# Replacements in a minibinder against a NIPSNAP domain-containing protein

The target was a NIPSNAP domain-containing protein.

Target sequence: MTSQLRIYTMKPGAMEPFVALWREHVVPARAVYGFGVTGSWTTPDGAEFVWVVEFDGDLAAFEAADKAYYDSPERAALPTSPAEYIASMDLRMLAPVA

Starting binder sequence: HLSEAELQRRYREIQEEMEELFEDFAREIRALRRRFRGRVLDVEARYKGRKAERKIEALRREFEEEREEAVERYYERQREYEEQLAELDRELQK

Predicted structure:
């Protein structure tokens, strides 16, 4: 199991439309390529969207699936680019704590 | 003409069906991927070089076809549910 933490700083007013896009389109499109969602959150000030994406495979398999997703017709078919809503991203690979 | 309570009940039922549809779809994709990976490992254990490469490519095409079929079914049914929810939303806003 490989997981990645994704922290998005949202543009002003973008949280609600972004969450709708994410739930309705991004999550299913990611699922086509084997990705799941461990969880999702917003910060109390409403400025950041946080989620953890997971994949049943090692890092190399995760990276291959991630490339396939970004190159995919499903990703290309999103009604709006997520980048329209996001001011900045912080993405970090995660290791489980034993 | 349905009452507000009947509309809300139908809305919830459709949401539950959409959740089940997604869970079944995600499970199907994971199963297809596991089967493909297992078959690739079997080929790699038995064959080498160009012969293994040809067999793996055939397995990849088969997996991609099965995935495409599952994706098409999922999005078709998802769209049908979304249309039903949109109609119920309009009724509830009256």
């Amino acid at each position: 199991m490989t997981s990645q933490l994704r922290i998005y700083t949202m543009k002003p007013g973008a949280m609600e439309p972004f969450v709708a896009l994410w739930r309705e389109h991004v999550v299913p499109a990611r699922a086509v390529y084997g990705f799941g969602v461990t969880g999702s959150w917003t910060t109390p000030d409403g400025a950041e969207f946080v989620w953890v994406v997971e994949f049943d495979g090692d890092l190399a398999a995760f990276e291959a699936a991630d490339k396939a997703y970004y190159d995919s017709p499903e990703r290309a078919a999103l009604p709006t680019s997520p980048a329209e809503y996001i001011a900045s991203m912080d993405l970090r690979m995660l290791a489980p704590v034993a | 003409h349905l009452s507000e309570a009947e509309l809300q009940r139908r809305y919830r039922e459709i949401q539950e069906e959409m959740e089940e549809l997604f869970e079944d779809f995600a499970r199907e994709i994971r199963a297809l991927r596991r089967r493909f990976r297992g078959r690739v490992l079997d080929v790699e254990a038995r064959y080498k070089g160009r012969k293994a490469e040809r067999k793996i490519e055939a397995l990849r095409r088969e997996f991609e076809e099965e995935r495409e079929e599952a994706v098409e079914r999922y999005y078709e049914r998802q769209r049908e549910y979304e249309e039903q929810l949109a109609e119920l939303d309009r009724e509830l806003q009256k």

All structures and outcomes here were predicted by computer, and none was measured in an experiment.

## Mutant 1: Ile29 to Val, Arg67 to Phe

The binder's first helix took Val in place of Ile29, and its second took Phe in place of Arg67. Neither old residue had assignable contacts, since the starting design could not be placed reliably on the target. Computed binding went down. The mutant could not be placed either, leaving the drop unexplained.

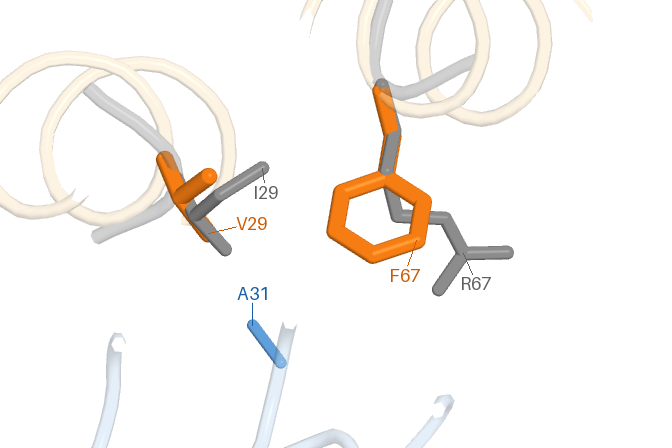
Ile29 to Val and Arg67 to Phe with target Ala31, the old binder overlaid on the new pose, showing old side chains in gray, new ones in orange and target residues in blue. These views use one predicted model apiece and draw its polar contacts as dashes; the text follows the consensus of the predictions, so the two can differ.

## Mutant 2: Phe25 to Ile, Tyr75 to Phe

Again from the starting design, binder Phe25 became Ile and Tyr75 became Phe, with their original contacts unknown. This pair sent computed binding down. No dependable pose emerged to suggest why.

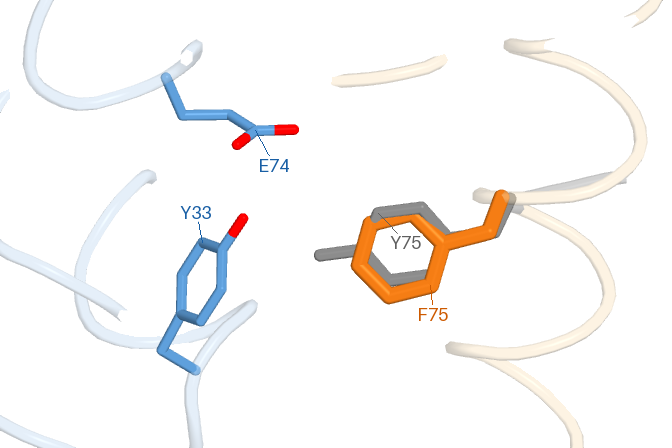
Tyr75 to Phe with target Tyr33 and Glu74, the old binder overlaid on the new pose.

## Mutant 3: Phe22 to Leu

Binder Phe22, a first-helix residue with no assignable partners, was replaced by Leu. Computed binding went up, and this mutant became the current lead. The binder now had a defined position, with Leu22 resting against target Val27 and Pro28. A smaller hydrophobic side chain probably fitted this stretch of target helix more easily than a rigid ring.

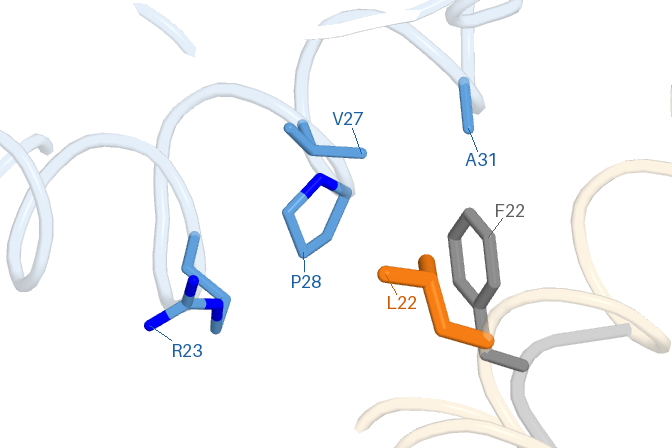
Phe22 to Leu with target Arg23, Val27, Pro28 and Ala31.

## Mutant 4: Ile29 to Thr, Tyr75 to Phe

Binder Ile29, which grazed target Ala31, Val32 and Gly34, became Thr, while Tyr75, lightly touching target Pro28 and Ala29, became Phe. Computed binding went down sharply, and the pose became uncertain. Adding a hydroxyl beside a nonpolar patch or removing the one on Tyr75 could have been responsible.

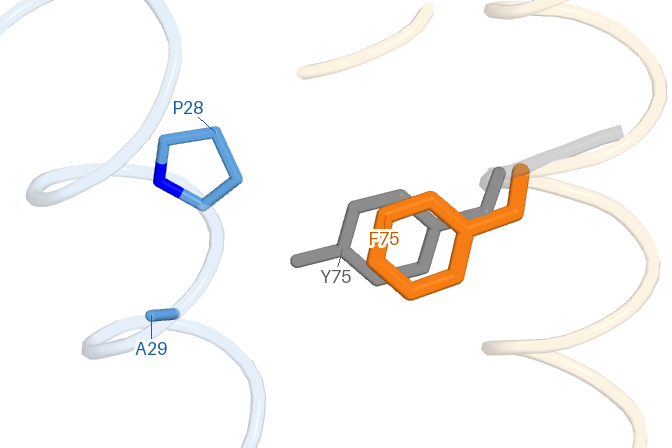
Tyr75 to Phe overlaid on the earlier pose, with target Pro28 and Ala29.

## Mutant 5: Val71 to Ile

Val71, on the binder's second helix, sat against target Val32 and was enlarged to Ile. That one extra carbon took computed binding far down. No reliable pose remained, suggesting that the contact had little spare room.

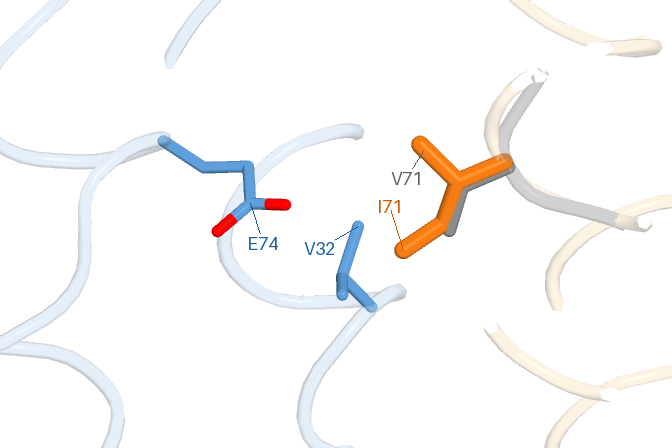
Val71 to Ile overlaid on the earlier pose, with target Val32 and Glu74.

## Mutant 6: Phe25 to Asn, Ile29 to Leu

Asn replaced binder Phe25, which lay on target Ala31 and Val32, and Leu replaced Ile29 at the edge of the same patch. Computed binding went down steeply, and the binder lost its defined position. Exchanging a hydrophobic ring for a small amide was a plausible cause, although Leu29 may have contributed.

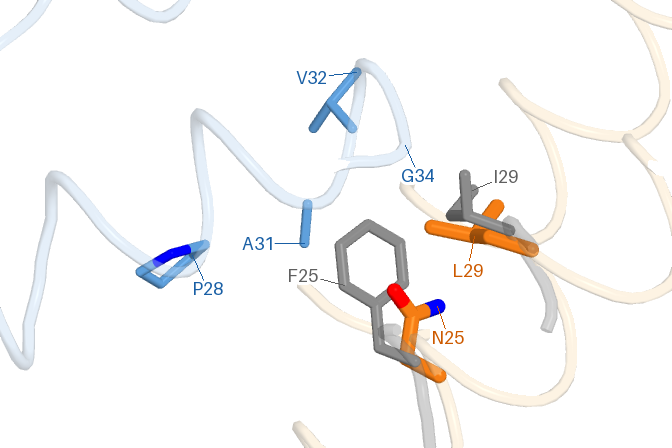
Phe25 to Asn and Ile29 to Leu overlaid on the earlier pose, with target Pro28, Ala31, Val32 and Gly34.

## Mutant 7: Gln15 to Tyr

Gln15, on the binder's first helix, had no consistent target contact and was changed to Tyr. Computed binding went up, so Tyr15 joined Leu22 in the current lead. The tyrosine had no consistent partner at this stage either, but binder Ile29 now packed against target Val32. The benefit may have been indirect, through a small adjustment in how the helix sat.

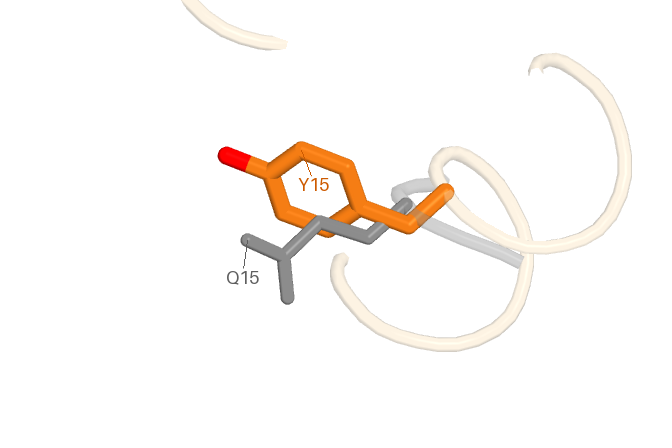
Gln15 to Tyr, with no target residue near enough to draw.

## Mutant 8: Ile29 to Phe, Arg34 to His

Binder Ile29, now against target Val32, became Phe, and Arg34, which brushed target Asp56, became His. Computed binding went down.

The binder shifted, with Phe29 lying on target Ala31, Gly34 and Phe35 and His34 making no lasting contact. Binder Leu22, Ala26 and Arg33 gained packing on target Ala29, Pro28 and Glu54, respectively. However, binder Arg33 left target Phe55, and binder Arg67 and Val71 left target Val32. The larger ring may have pushed the second helix off Val32, though the two replacements were not separated.

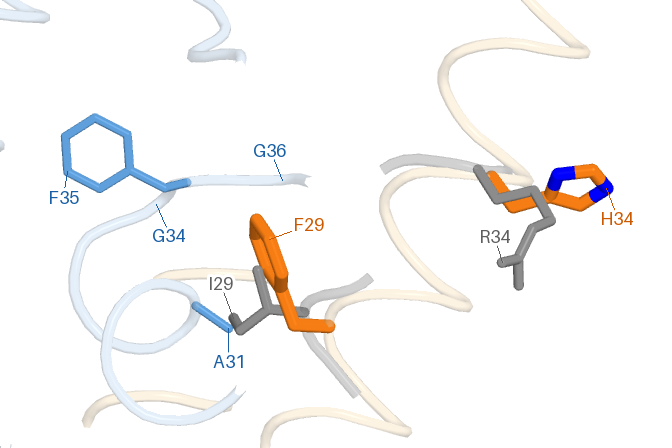
Ile29 to Phe and Arg34 to His with target Ala31, Gly34, Phe35 and Gly36, the old binder overlaid on the new pose.

## Mutant 9: Arg37 to Phe, Arg67 to Leu

Binder Arg37, hydrogen-bonded to the backbone of target Asp56, became Phe. Binder Arg67, lying across target Val32 and Tyr33, became Leu. Computed binding went far down, with no trustworthy pose. Phe could not supply that hydrogen bond and Leu lacked arginine's reach, so either loss might have mattered.

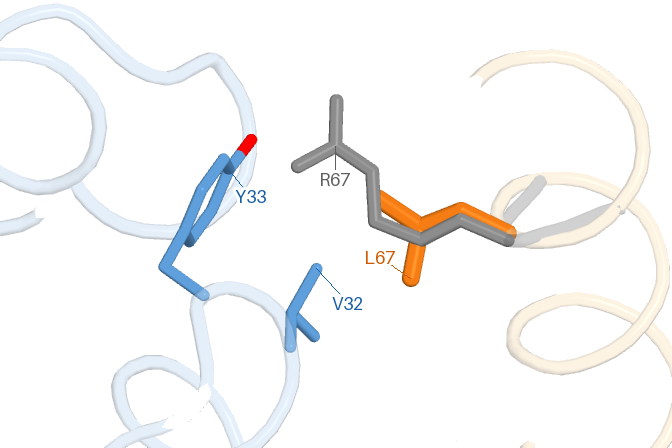
Arg67 to Leu overlaid on the earlier pose, with target Val32 and Tyr33.

## Mutant 10: Arg34 to Tyr

Tyr replaced binder Arg34, which only skimmed target Asp56. Computed binding went down by a wide margin, and the binder could no longer be placed. So faint a contact did not readily explain this, although attraction between the arginine and the acidic loop residue may have helped.

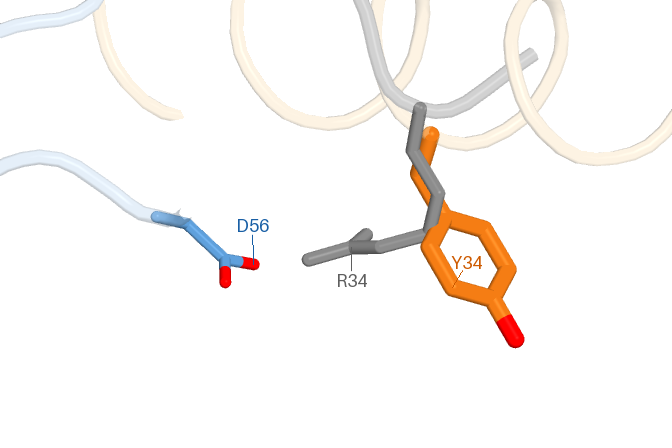
Arg34 to Tyr with target Asp56.

## Mutant 11: Phe25 to Ala

Binder Phe25, covering target Ala31 and Val32, was cut back to Ala. This alone drove computed binding sharply down and left the pose unresolved. The ring apparently supplied hydrophobic coverage that a methyl group could not.

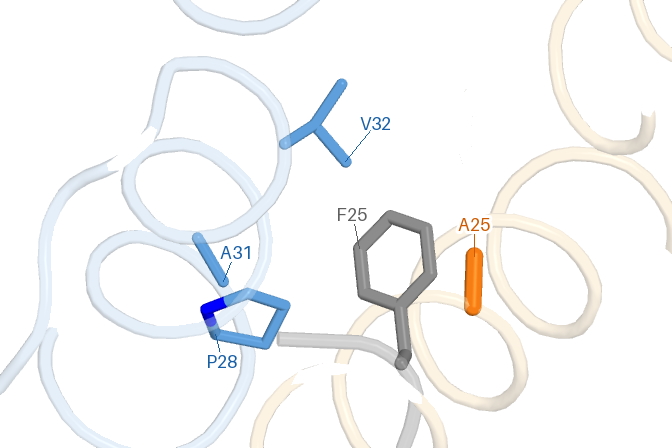
Phe25 to Ala with target Pro28, Ala31 and Val32.

## Mutant 12: Glu82 to Leu, Asp89 to Arg

On the binder's second helix, Glu82 became Leu and Asp89 became Arg; neither acid had a regular target partner. Computed binding went up, and both replacements entered the current lead.

The new contacts converged on target Glu24. Binder Leu82 packed against it, Arg89 formed a salt bridge with it, and Gln78 gained a hydrogen bond to its backbone. Trading two negative charges for a nonpolar group and a positive charge probably suited this acidic site, but their separate contributions were unknown.

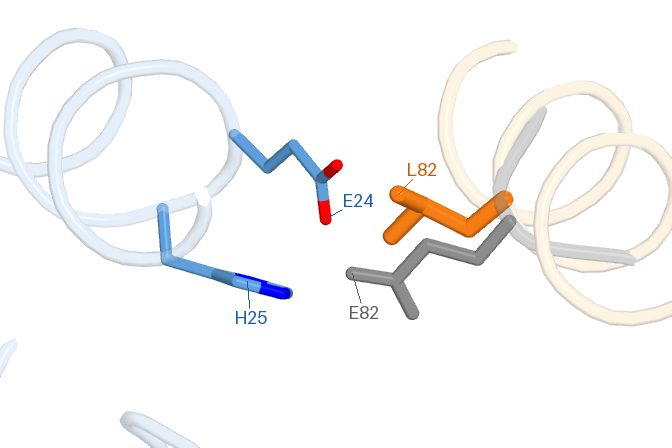
Glu82 to Leu with target Glu24 and His25, the old binder overlaid on the new pose.

## Mutant 13: Tyr15 to Ala, Leu85 to Tyr

By now, binder Tyr15 packed against target Arg23 and Glu24 and hydrogen-bonded to the latter. It became Ala, while binder Leu85, just touching target Glu24, became Tyr. Computed binding went down heavily, and no dependable pose survived. Losing the Tyr15 contacts was a likely reason, with crowding by Tyr85 also possible.

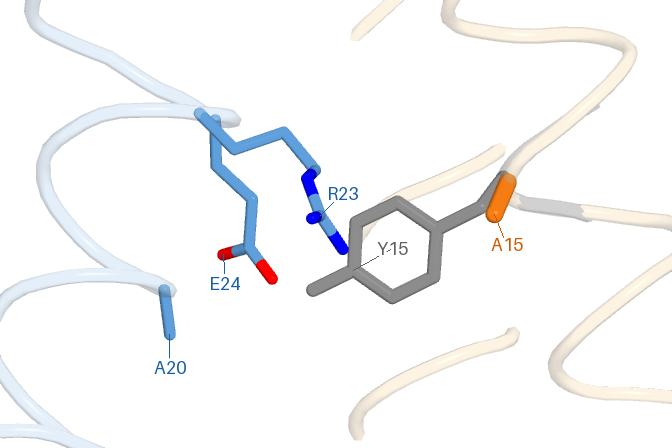
Tyr15 to Ala overlaid on the earlier pose, with target Ala20, Arg23 and Glu24.

## Mutant 14: Glu68 to Asp, Val71 to Ala

Binder Glu68, without a stable target contact, was shortened to Asp, and Val71, against target Val32, to Ala. Together they sent computed binding up and were carried forward.

Ala71 still packed on target Val32, while Asp68 lay near target Glu74, a normally unfavorable pairing of like charges. Given the earlier result with Ile71, a smaller side chain may have let the helix sit more comfortably, but Ala71 was not tested alone.

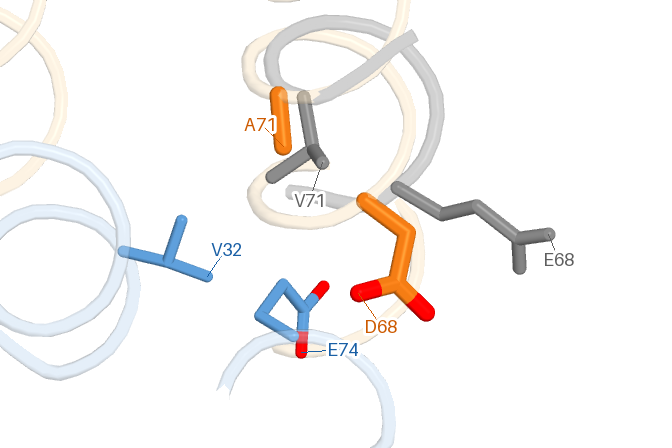
Glu68 to Asp and Val71 to Ala with target Val32 and Glu74.

## Mutant 15: Ile29 to Thr, Ala71 to Leu

Binder Ile29, once more only grazing target Ala31, Val32 and Gly34, became Thr, and Ala71, on target Val32, became Leu. Computed binding went a long way down, and the placement became unreliable. Crowding at position 71 would fit the earlier pattern, but Thr29 had also appeared in a large drop before.

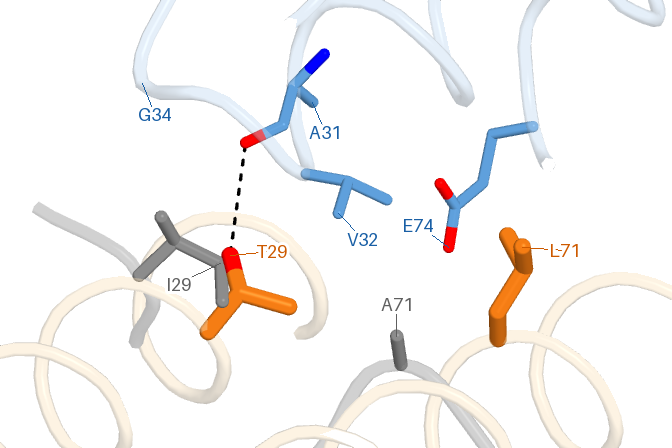
Ile29 to Thr and Ala71 to Leu with target Ala31, Val32, Gly34 and Glu74.

## Mutant 16: Leu22 to Asn, Gln78 to Asn

Asn replaced both binder Leu22, which rested on target Val27 and Pro28, and binder Gln78, which hydrogen-bonded to the backbone of target Glu24. Computed binding went down sharply. Asn22 only brushed target Arg23 and Pro28, and Asn78 had no persistent contact. Asn was probably too polar for the first site and too short for the second.

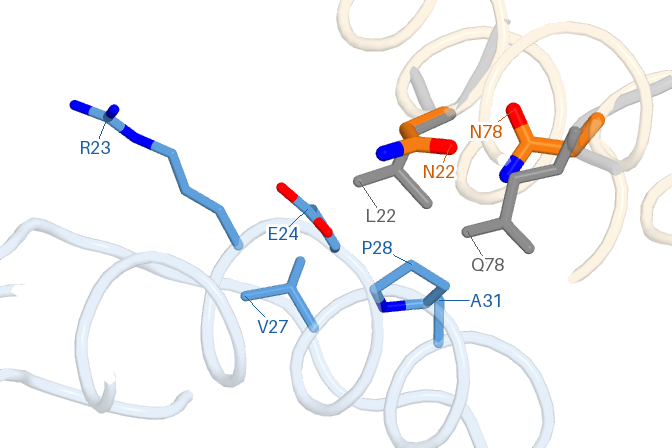
Leu22 to Asn and Gln78 to Asn with target Arg23, Glu24, Val27, Pro28 and Ala31.

## Mutant 17: Tyr11 to Val, Gln78 to Met

Binder Tyr11, with no regular target partner, became Val, and Gln78, bonded to the backbone of target Glu24, became Met. The pair took computed binding far down, leaving no clear pose. Met could not donate the hydrogen bond, which may explain the loss, although Tyr11 might also have supported the binder's own fold.

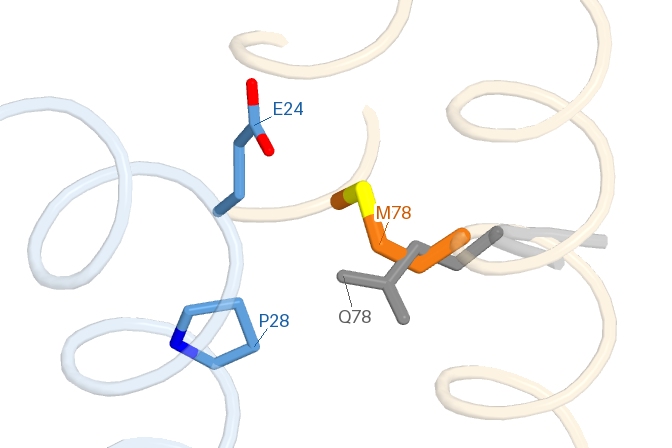
Gln78 to Met overlaid on the earlier pose, with target Glu24 and Pro28.

## Mutant 18: Gln93 to Glu

Gln93, near the binder's C-terminus and without a lasting target contact, became Glu. Computed binding stayed about level, and the replacement was not kept. Glu93 also found no partner, so the added charge probably lay too far away to matter.

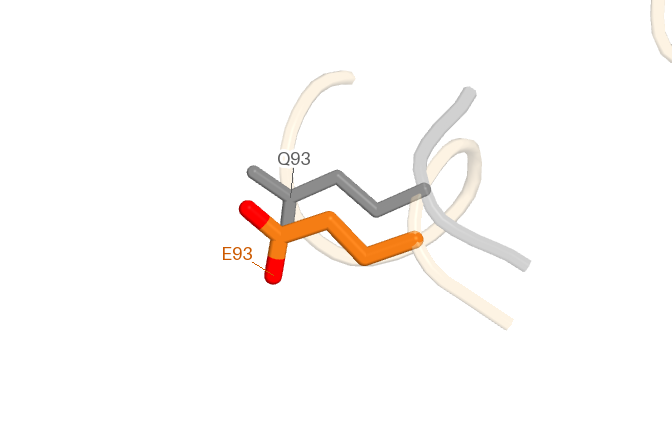
Gln93 to Glu, with no target residue near enough to draw.

## Mutant 19: Gln78 to His

His replaced binder Gln78, the hydrogen-bond partner of the target's Glu24 backbone. Computed binding went up, making this the current lead. His78 kept the bond, while binder Leu22 lost its packing on target Pro28. The stiffer ring may have held a donor in place better, though the contacts alone did not explain the gain.

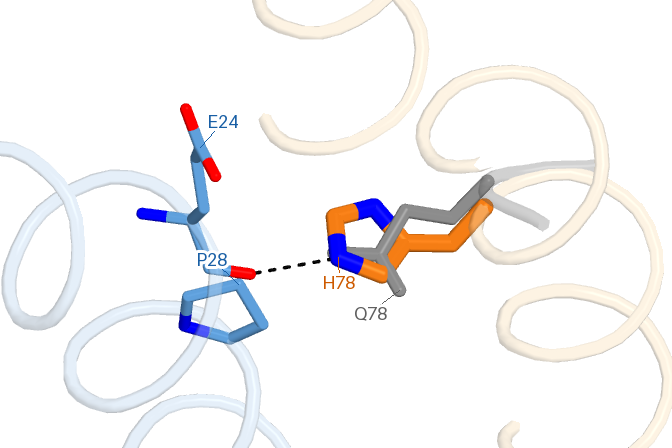
Gln78 to His with target Glu24 and Pro28.

## The resulting design

Mutant 19 was the best overall, with computed binding far above the start and a confidently predicted interface. It carried Gln15 to Tyr, Phe22 to Leu, Glu68 to Asp, Val71 to Ala, Gln78 to His, Glu82 to Leu and Asp89 to Arg.

Final sequence: HLSEAELQRRYREIYEEMEELLEDFAREIRALRRRFRGRVLDVEARYKGRKAERKIEALRREFEEERDEAAERYYERHREYLEQLAELRRELQK

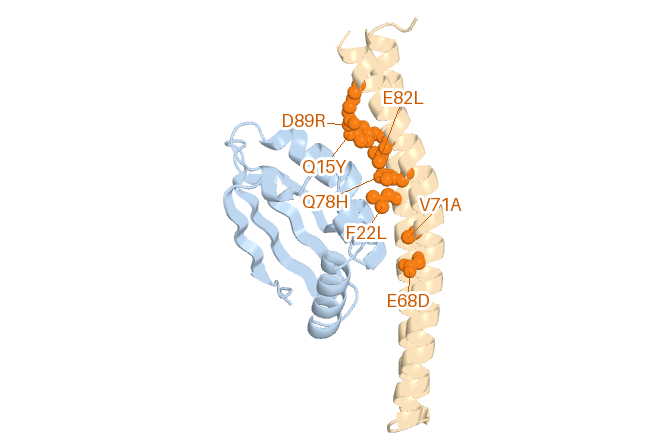
The whole final complex, with the target pale blue, the binder pale orange and side chains that differ from the start as orange spheres.

## What the predictions favored

Along the target helix from Val27 to Val32, the predictions favored nonpolar side chains matched to the available space: Leu at binder position 22, a Phe ring at 25 and a small residue at 71, where Ala arrived together with Asp68. Binder Arg67 covered target Val32 and Tyr33, and binder Tyr74 covered target Pro28.

Around target Glu24, they favored Tyr at binder position 15, a hydrogen-bond donor with enough reach at 78 (His over Gln), and nonpolar Leu82 paired with positive Arg89. Binder Arg33 and Tyr75 added hydrogen bonds to the target backbone at Tyr33 and Ala29, respectively.

The clearest things to avoid in the binder, each shown by a single replacement, were more bulk than Val at 71, trimming Phe25 to Ala and exchanging Arg34 for Tyr. Paired replacements also argued, less directly, against Asn at 22 or 25, Asn or Met at 78, and giving up Tyr15, Ile29, Arg37, Arg67 or Tyr75.